The target is ribonuclease VapC from Devosia.

Target sequence: MIGVDTNVLVRVFVDEAPEQTSAALHLLSGLSQDNPAFVGTIVLIELAWVLKRSYGFDDNAILAAVDSLLESANIEIEHADMVQAAVSTAHEHGSDLADSLIALSAVAAGASKVVTFDKNAAKRIAGMELLA

Starting antibody Fv, numbered sequentially along each chain: VH: QVQLQQSDAELVKPGASVKISCKASGYTKFLLFMHWVKQKPEQGLEWIGYIDYIYGDTKYNEKFKGKATLTADKSSSTAYMQLNSLTSEDSAVYFCKMNRIVYWGQGTTLTVSS VL: DIVMTQSQKFMSTSLGNRVSVTCKASQNIGNKLAWFQQKPGQSPKTLIYSATNRYSGVPDRFTGSGSGTDFTLTINNVQSEDLAEYFCQQYSNTTLTFGGGTKLEIK

Structure prediction before any mutation:
Amino acid sequence: MIGVDTNVLVRVFVDEAPEQTSAALHLLSGLSQDNPAFVGTIVLIELAWVLKRSYGFDDNAILAAVDSLLESANIEIEHADMVQAAVSTAHEHGSDLADSLIALSAVAAGASKVVTFDKNAAKRIAGMELLA
Amino acid sequence: QVQLQQSDAELVKPGASVKISCKASGYTKFLLFMHWVKQKPEQGLEWIGYIDYIYGDTKYNEKFKGKATLTADKSSSTAYMQLNSLTSEDSAVYFCKMNRIVYWGQGTTLTVSS
Amino acid sequence: DIVMTQSQKFMSTSLGNRVSVTCKASQNIGNKLAWFQQKPGQSPKTLIYSATNRYSGVPDRFTGSGSGTDFTLTINNVQSEDLAEYFCQQYSNTTLTFGGGTKLEIK
């Protein structure tokens, strides 16, 4: 099992650097259930941020990228069930993946609520409450 | 390595519809977007829109809303563009391109002639 | 909408000369600019990505420069096979927009 860094996944979804894209796709094509890639939650959040800020992906495009990773049998995602729930919730409600993950991880740890200054997150995400 | 193969050239009459295909092969497991681009002689390149293979979501250049309809079949890695109510202004070479900058199809020439 | 402008539609030069093709963006796109070469009847071929990086197999005589809003493709020691149209593309967002193109003639 090998870990995959954010910039490798960026090359998969953005073909800007064609040699690096070829190398990333070649690596991923050689994976198996016995030798999968590992993608951490921190990597997914960084990927979402890079795709948005550097490449102008909208929220649905980011969710599509993450969902494509979840659908791969040869990629192990840290807390995959939580990530899948966050992607599904974010897609359904038009909300940010990171906010959904924050809420879901807090609930899993036994938090009664998540407080935020973000009015949109407090409105859209169950378990989030505005701190005013 | 990715290769994009488009359907053959079309000769059609005004008012008809046409459906152009673009099949991706090679390392397609993480194919996310297919873009479509129009090229008329002496007029350069125009972005038509894209479709994502995961949700089937589309984004169109406003100029082509109602003219073009983008669809995709994830299982065959094939994208389609339907052009409706054809006029001579739709005569062009149409390209598919994967993701952003590198992978282009070979082009499909559309001729709308009475 | 980000508008890409190539002010020169046609350029004429001689073998061995240096020519520069310019591209201007209507807003700051950072380095998210590509240059393409297109020969008649062919698909565009990538020359430059990230404003300055040569695509694999592109000769060293092709050089990209600039950032923000002003970009230049320079062709040194122009060869007969450089007869083509050259155009820029921004990719700073999901909306791809292209320059109008510059046709290079070689005398």
């Amino acid at each position: 099992m090998i870990g995959v860094d954010t910039n490798v996944l960026v090359r998969v979804f953005v073909d800007e650097a064609p040699e690096q894209t070829s190398a990333a796709l070649h690596l991923l094509s050689g994976l198996s259930q016995d030798n999968p890639a590992f993608v951490g939650t921190i990597v997914l959040i960084e990927l979402a941020w890079v795709l948005k800020r550097s490449y102008g992906f909208d929220d649905n495009a980011i969710l599509a990228a993450v969902d494509s990773l979840l659908e791969s049998a040869n990629i192990e995602i840290e807390h995959a069930d939580m990530v899948q729930a966050a992607v599904s919730t974010a897609h359904e409600h038009g909300s940010d993946l990171a906010d959904s993950l924050i809420a879901l991880s807090a609930v899993a740890a036994g938090a009664s609520k998540v407080v935020t200054f973000d009015k949109n997150a407090a409105k859209r995400i169950a378990g989030m409450e505005l701190l005013a | 390595q990715v290769q994009l193969q488009q359907s053959d050239a079309e000769l059609v009459k005004p008012g008809a519809s046409v459906k152009i295909s673009c099949k991706a092969s090679g390392y397609t497991k993480f194919l996310l977007f297919m873009h479509w681009v129009k090229q008329k002689p002496e007029q350069g390149l125009e972005w038509i829109g894209y479709i994502d293979y995961i949700y089937g979501d589309t984004k169109y250049n406003e100029k082509f809303k109602g003219k073009a309809t983008l669809t995709a079949d994830k299982s065959s890695s094939t994208a389609y563009m339907q052009l409706n109510s054809l006029t001579s202004e739709d005569s062009a070479v149409y390209f598919c391109k994967m993701n952003r900058i590198v992978y282009w199809g070979q082009g499909t020439t559309l001729t709308v002639s009475s | 909408d980000i508008v890409m402008t190539q002010s020169q539609k046609f350029m004429s030069t001689s073998l061995g000369n240096r020519v520069s093709v310019t591209c201007k963006a209507s807003q700051n796109i950072g380095n998210k600019l590509a240059w393409f070469q297109q020969k008649p009847g062919q698909s565009p071929k990538t020359l430059i990505y990230s404003a300055t990086n040569r695509y694999s197999g592109v000769p060293d005589r092709f050089t990209g420069s600039g950032s923000g809003t002003d970009f230049t493709l320079t062709i040194n020691n122009v060869q007969s096979e450089d007869l083509a149209e050259y155009f820029c593309q921004q990719y700073s967002n999901t909306t791809l927009t292209f320059g109008g193109g510059t046709k290079l003639e070689i005398k």

All structures and binding effects described here are computational predictions, not measurements.

## Mutant 1: VH R100L

What happens when VH R100L replaces an arginine in CDR-H3 with leucine?

Prediction: Computed binding goes up, and this mutant becomes the baseline. Leucine keeps the backbone hydrogen bond to target D15 and still rests against target Y55, but loses arginine's bond to that tyrosine's backbone and its contact with target F57. Nearby, VL K32 and VL Y91 gain packing on target S54 and Y55, respectively. The smaller side chain may let its neighbours settle closer, though its own contacts don't explain the gain.

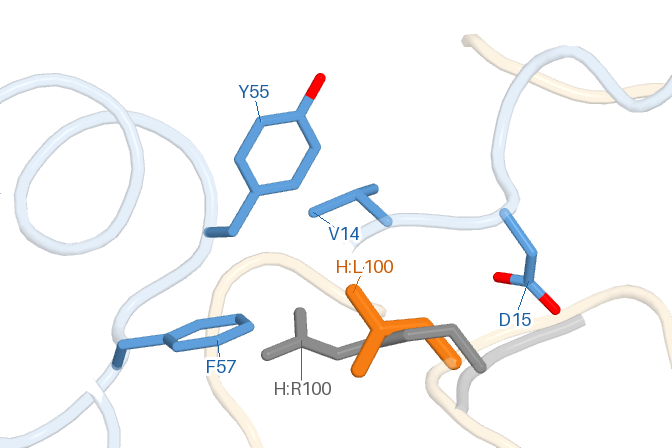
VH R100L, with the old side chain in gray, the new one in orange, and target V14, D15, Y55 and F57 in blue. Here and below, any dashes link polar atoms that lie close in one sampled model; the description keeps to bonds found in a majority of the models.

## Mutant 2: VL Y91N

How does VL Y91N, trading a CDR-L3 ring for a small amide, affect the design?

Prediction: It comes out behind, and the tyrosine stays. VL Y91 hydrogen-bonds to target E16 and packs against target E16 and Y55, whereas asparagine only grazes them. VH V102 also loses its hold on target D15. Despite some new contacts elsewhere in CDR-H3, asparagine seems too short for this job.

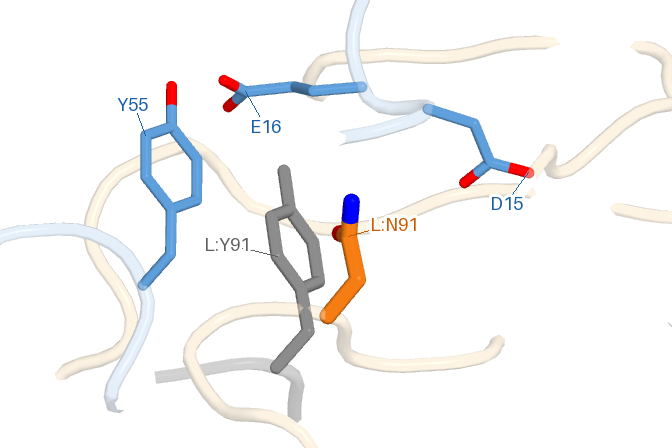
VL Y91N beside target D15, E16 and Y55.

## Mutant 3: VH I54V

Does trimming one carbon from CDR-H2 with VH I54V matter?

Prediction: Computed binding is about the same, so the baseline stands. Both side chains touch target A64 and D67, suggesting that the extra carbon adds little.

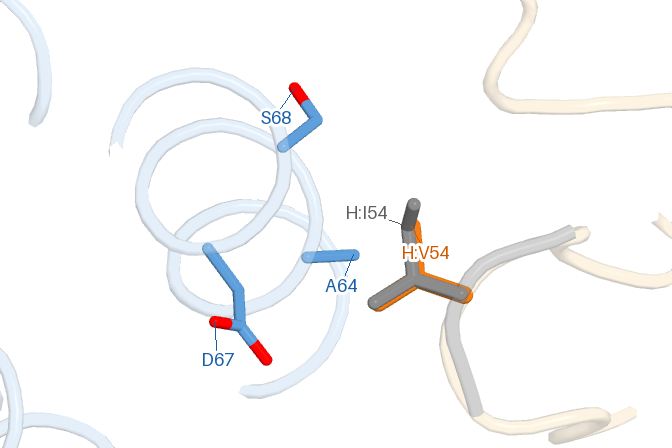
VH I54V with target A64, D67 and S68.

## Mutant 4: VL T94M

What does a longer, less polar side chain do in CDR-L3, through VL T94M?

Prediction: Affinity increases in the model, and the edit joins the baseline. Threonine touches only target F57, while methionine also reaches target D58 and A61. VH Y50 gains a hydrogen bond to target D58 as well. The flexible chain probably covers surface that threonine leaves open.

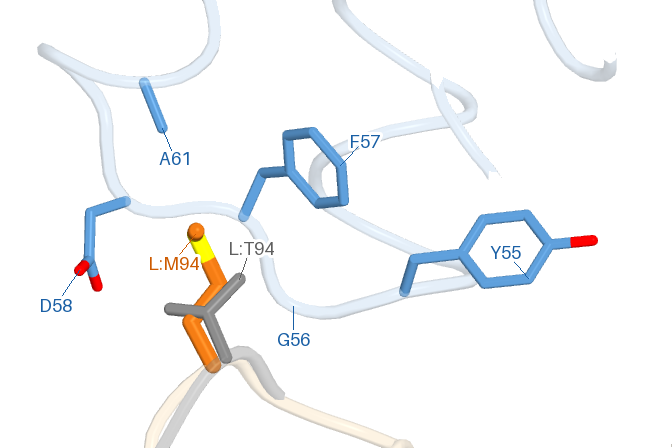
VL T94M near target Y55, G56, F57, D58 and A61.

## Mutant 5: VH L31M/V102N

How does VH L31M/V102N, which alters CDR-H1 and CDR-H3 together, fare?

Prediction: The pair comes out ahead, and both edits carry forward. VH M31 lies against target L25, where leucine has no consistent contact. VH N102 keeps valine's backbone hydrogen bond to target D15 and swaps packing for a further bond to that residue's backbone. Other contacts shift too, with VH K59 now meeting target D58. Added hydrophobic contact or added hydrogen bonding could each help, but neither edit is tested alone.

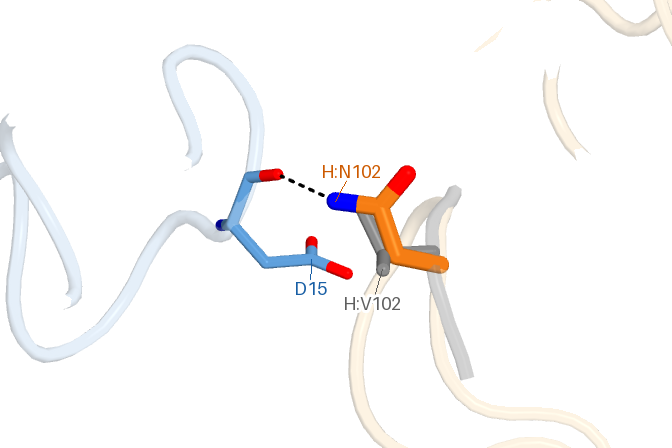
VH V102N next to target D15.

## Mutant 6: VH I54V

How does VH I54V behave on this updated baseline?

Prediction: The computed effect is again neutral, and isoleucine stays. Valine holds on to target A64 and D67 but gives up target S68, a contact that appears dispensable here.

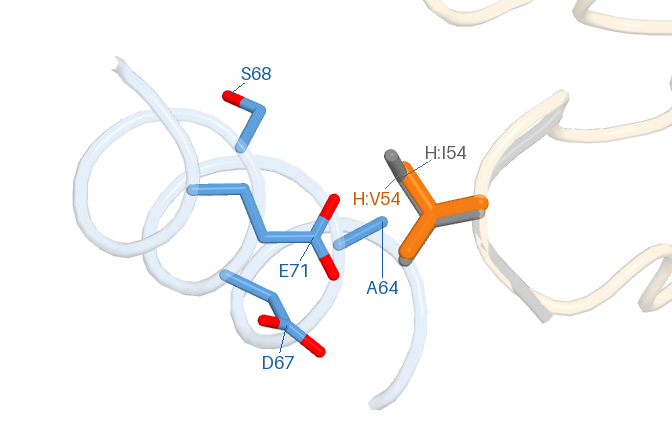
VH I54V alongside target A64, D67, S68 and E71.

## Mutant 7: VH F30W

What follows from enlarging a CDR-H1 ring with VH F30W?

Prediction: Modelled affinity hardly moves, and the edit is not kept. Phenylalanine already sits in a largely hydrophobic patch formed by target V12, F13, L28, S68, L69 and S72. Tryptophan adds target L25 and I75, while VH K29 and VH Y103 lose contacts. The patch seems to accept either ring, and touching more residues need not improve a design.

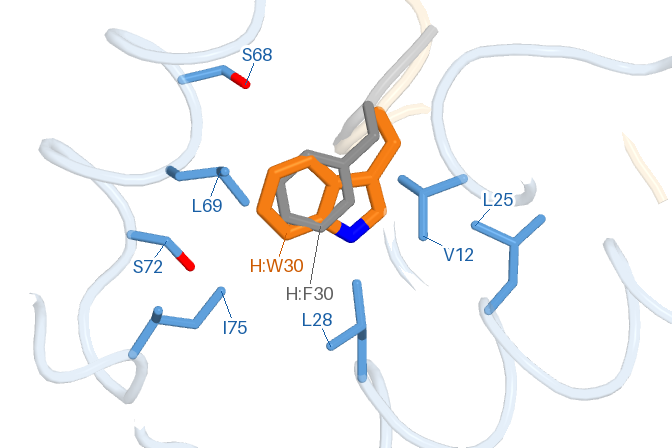
VH F30W among target V12, L25, L28, S68, L69, S72 and I75.

## Mutant 8: VH I54V/VL M94N

What if valine in CDR-H2 is paired with asparagine in CDR-L3, as VH I54V/VL M94N?

Prediction: Computed binding goes down, so neither edit is adopted. Valine again loses target S68. VL N94 keeps target F57 and forms a backbone-to-backbone hydrogen bond with target Y55, but no longer reaches target D58 or A61. The VH Y50 bond and VH K59 packing at target D58 also disappear. Since VH I54V alone is neutral on this baseline, losing methionine's reach is the likely cause.

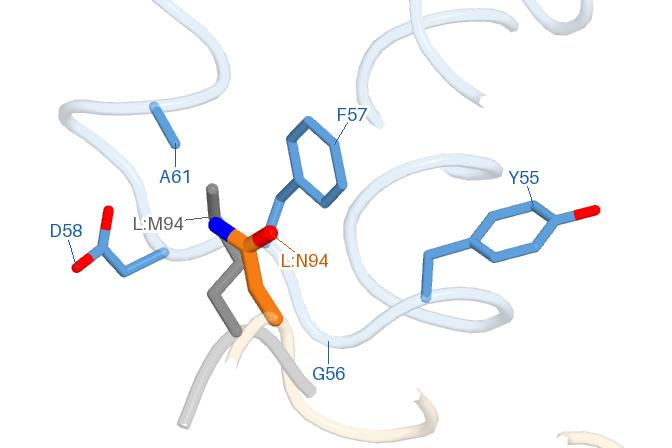
VL M94N with target Y55, G56, F57, D58 and A61.

## Mutant 9: VL S92N

Does VL S92N, exchanging one polar CDR-L3 residue for another, change anything?

Prediction: The mutant finishes level with the baseline, which is retained. Both residues bond through their backbone to the backbone of target G56, which may be why the side chain matters little.

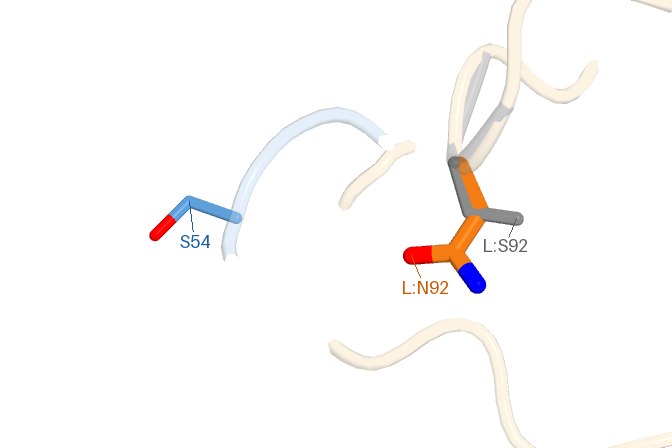
VL S92N near target S54.

## Mutant 10: VL N93S

What about the opposite swap next door, VL N93S?

Prediction: Computed binding holds steady, and asparagine remains. Its packing on target G56 fades to a glancing touch with serine, but VL M94 gains a backbone hydrogen bond to that glycine. Together with new packing on target S54 and Y55, this may offset the loss.

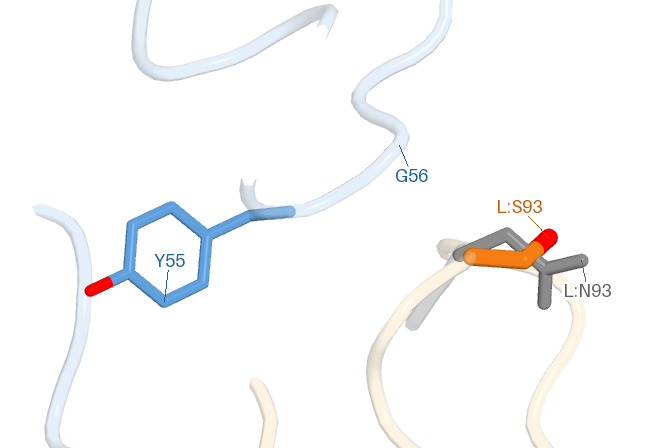
VL N93S beside target Y55 and G56.

## Mutant 11: VL Y49W

How does a larger ring in the framework, VL Y49W, compare?

Prediction: Expected affinity is essentially unchanged, so tyrosine is kept. Either ring covers target E16, A17 and P18. Tryptophan finds no new partner, and the hydrogen bond from VL S50 to target E16 is lost without evident cost.

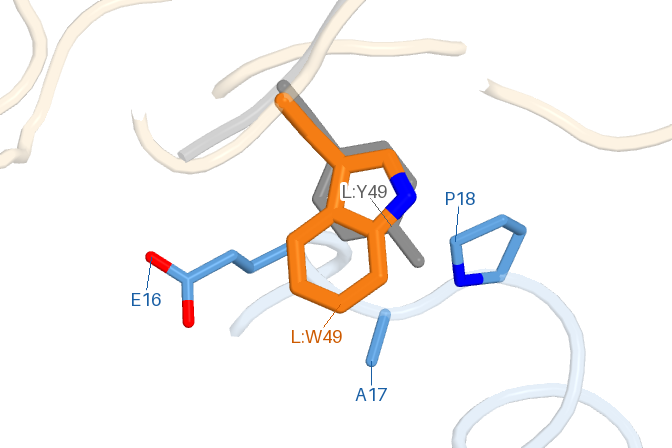
VL Y49W against target E16, A17 and P18.

## Mutant 12: VH F30N

What happens when VH F30N puts a small polar residue in CDR-H1?

Prediction: The computed effect is negative, and phenylalanine stays. Asparagine hydrogen-bonds to the backbone of target V12 and touches target V12 and L25, but leaves target F13, L28, S68, L69 and S72. Given that tryptophan is tolerated, this patch appears to prefer a bulky hydrophobic group over an added hydrogen bond.

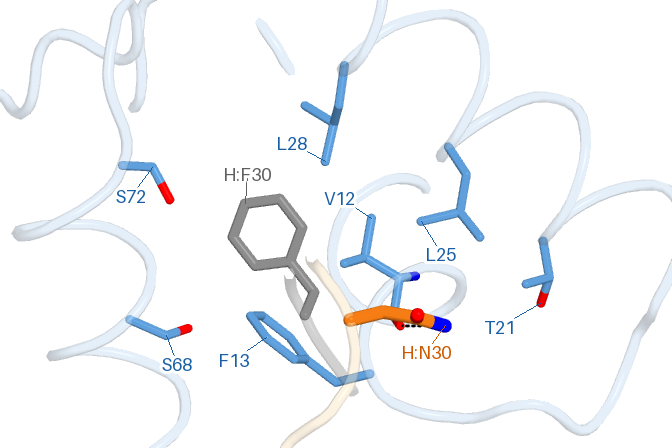
VH F30N among target V12, F13, L25, L28, S68 and S72.

## Mutant 13: VH Y55N

Where does VH Y55N, from tyrosine to asparagine in CDR-H2, leave the design?

Prediction: Modelled affinity decreases, and the edit is dropped. Tyrosine lies along target L63, A64, D67 and H91, hydrogen-bonding to D67 and the L63 backbone. Asparagine offers only a bond to target H91, while VH D57 loses its bonds to target N60 and H91. Tyrosine probably suits this helical surface because it combines a broad ring with a polar tip.

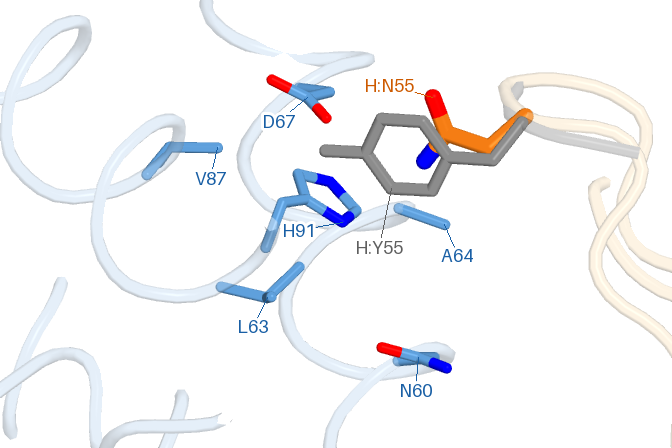
VH Y55N with target N60, L63, A64, D67, V87 and H91.

## Mutant 14: VL Y55F

Does removing a hydroxyl from CDR-L2 with VL Y55F make a difference?

Prediction: There is no clear change in computed binding, and the baseline stands. Both rings rest on target P18, so the hydroxyl seems unnecessary for that contact. Elsewhere, VH N102 loses its bond to the backbone of target D15.

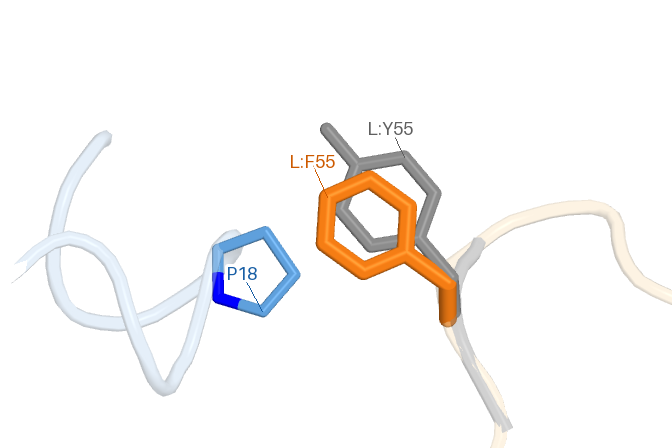
VL Y55F next to target P18.

## Mutant 15: VH I101V

What does shortening a CDR-H3 side chain with VH I101V do?

Prediction: It comes out about even, and isoleucine is retained. Valine preserves the backbone hydrogen bond to target D15 and the packing on target E16, which may be enough. Packing on target D15 is lost, as is the salt bridge from VL K32 to target E16.

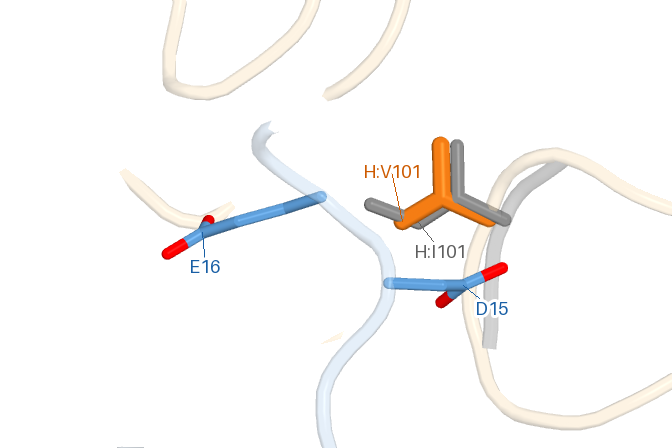
VH I101V beside target D15 and E16.

## The final design

The best design is mutant 5, carrying VH L31M/R100L/V102N and VL T94M. It comes out far ahead of the starting antibody in the prediction.

Final sequence: VH: QVQLQQSDAELVKPGASVKISCKASGYTKFMLFMHWVKQKPEQGLEWIGYIDYIYGDTKYNEKFKGKATLTADKSSSTAYMQLNSLTSEDSAVYFCKMNLINYWGQGTTLTVSS VL: DIVMTQSQKFMSTSLGNRVSVTCKASQNIGNKLAWFQQKPGQSPKTLIYSATNRYSGVPDRFTGSGSGTDFTLTINNVQSEDLAEYFCQQYSNMTLTFGGGTKLEIK

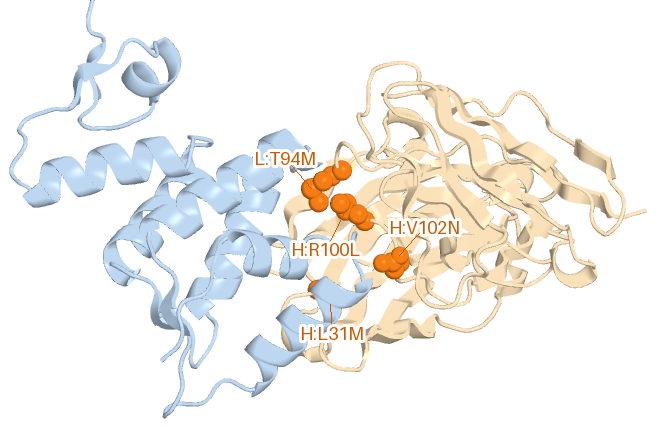
The whole final complex, with the target in pale blue, the binder in pale orange, and side chains that differ from the start as orange spheres.

## What this target wants

The predictions favor large side chains at a few anchors. VH 30 does best with an aromatic ring in the hydrophobic patch around target V12, F13 and L69. Tyrosines at VH 55 and VL 91 combine packing with hydrogen bonds to target D67 and E16, respectively. At VL 94, methionine spans target F57, D58 and A61 and is preferred over shorter polar residues.

Along target D15, the modelled grip comes largely from the backbone of VH 100 to 102, with leucine favored over arginine at VH 100. Methionine at VH 31 and asparagine at VH 102 are supported only as a pair.

The conservative swaps tried at VH 54 and 101 and at VL 49, 55, 92 and 93 make little predicted difference. The thing to avoid is shrinking an anchor to asparagine: computed binding falls even where the new residue finds a hydrogen bond of its own.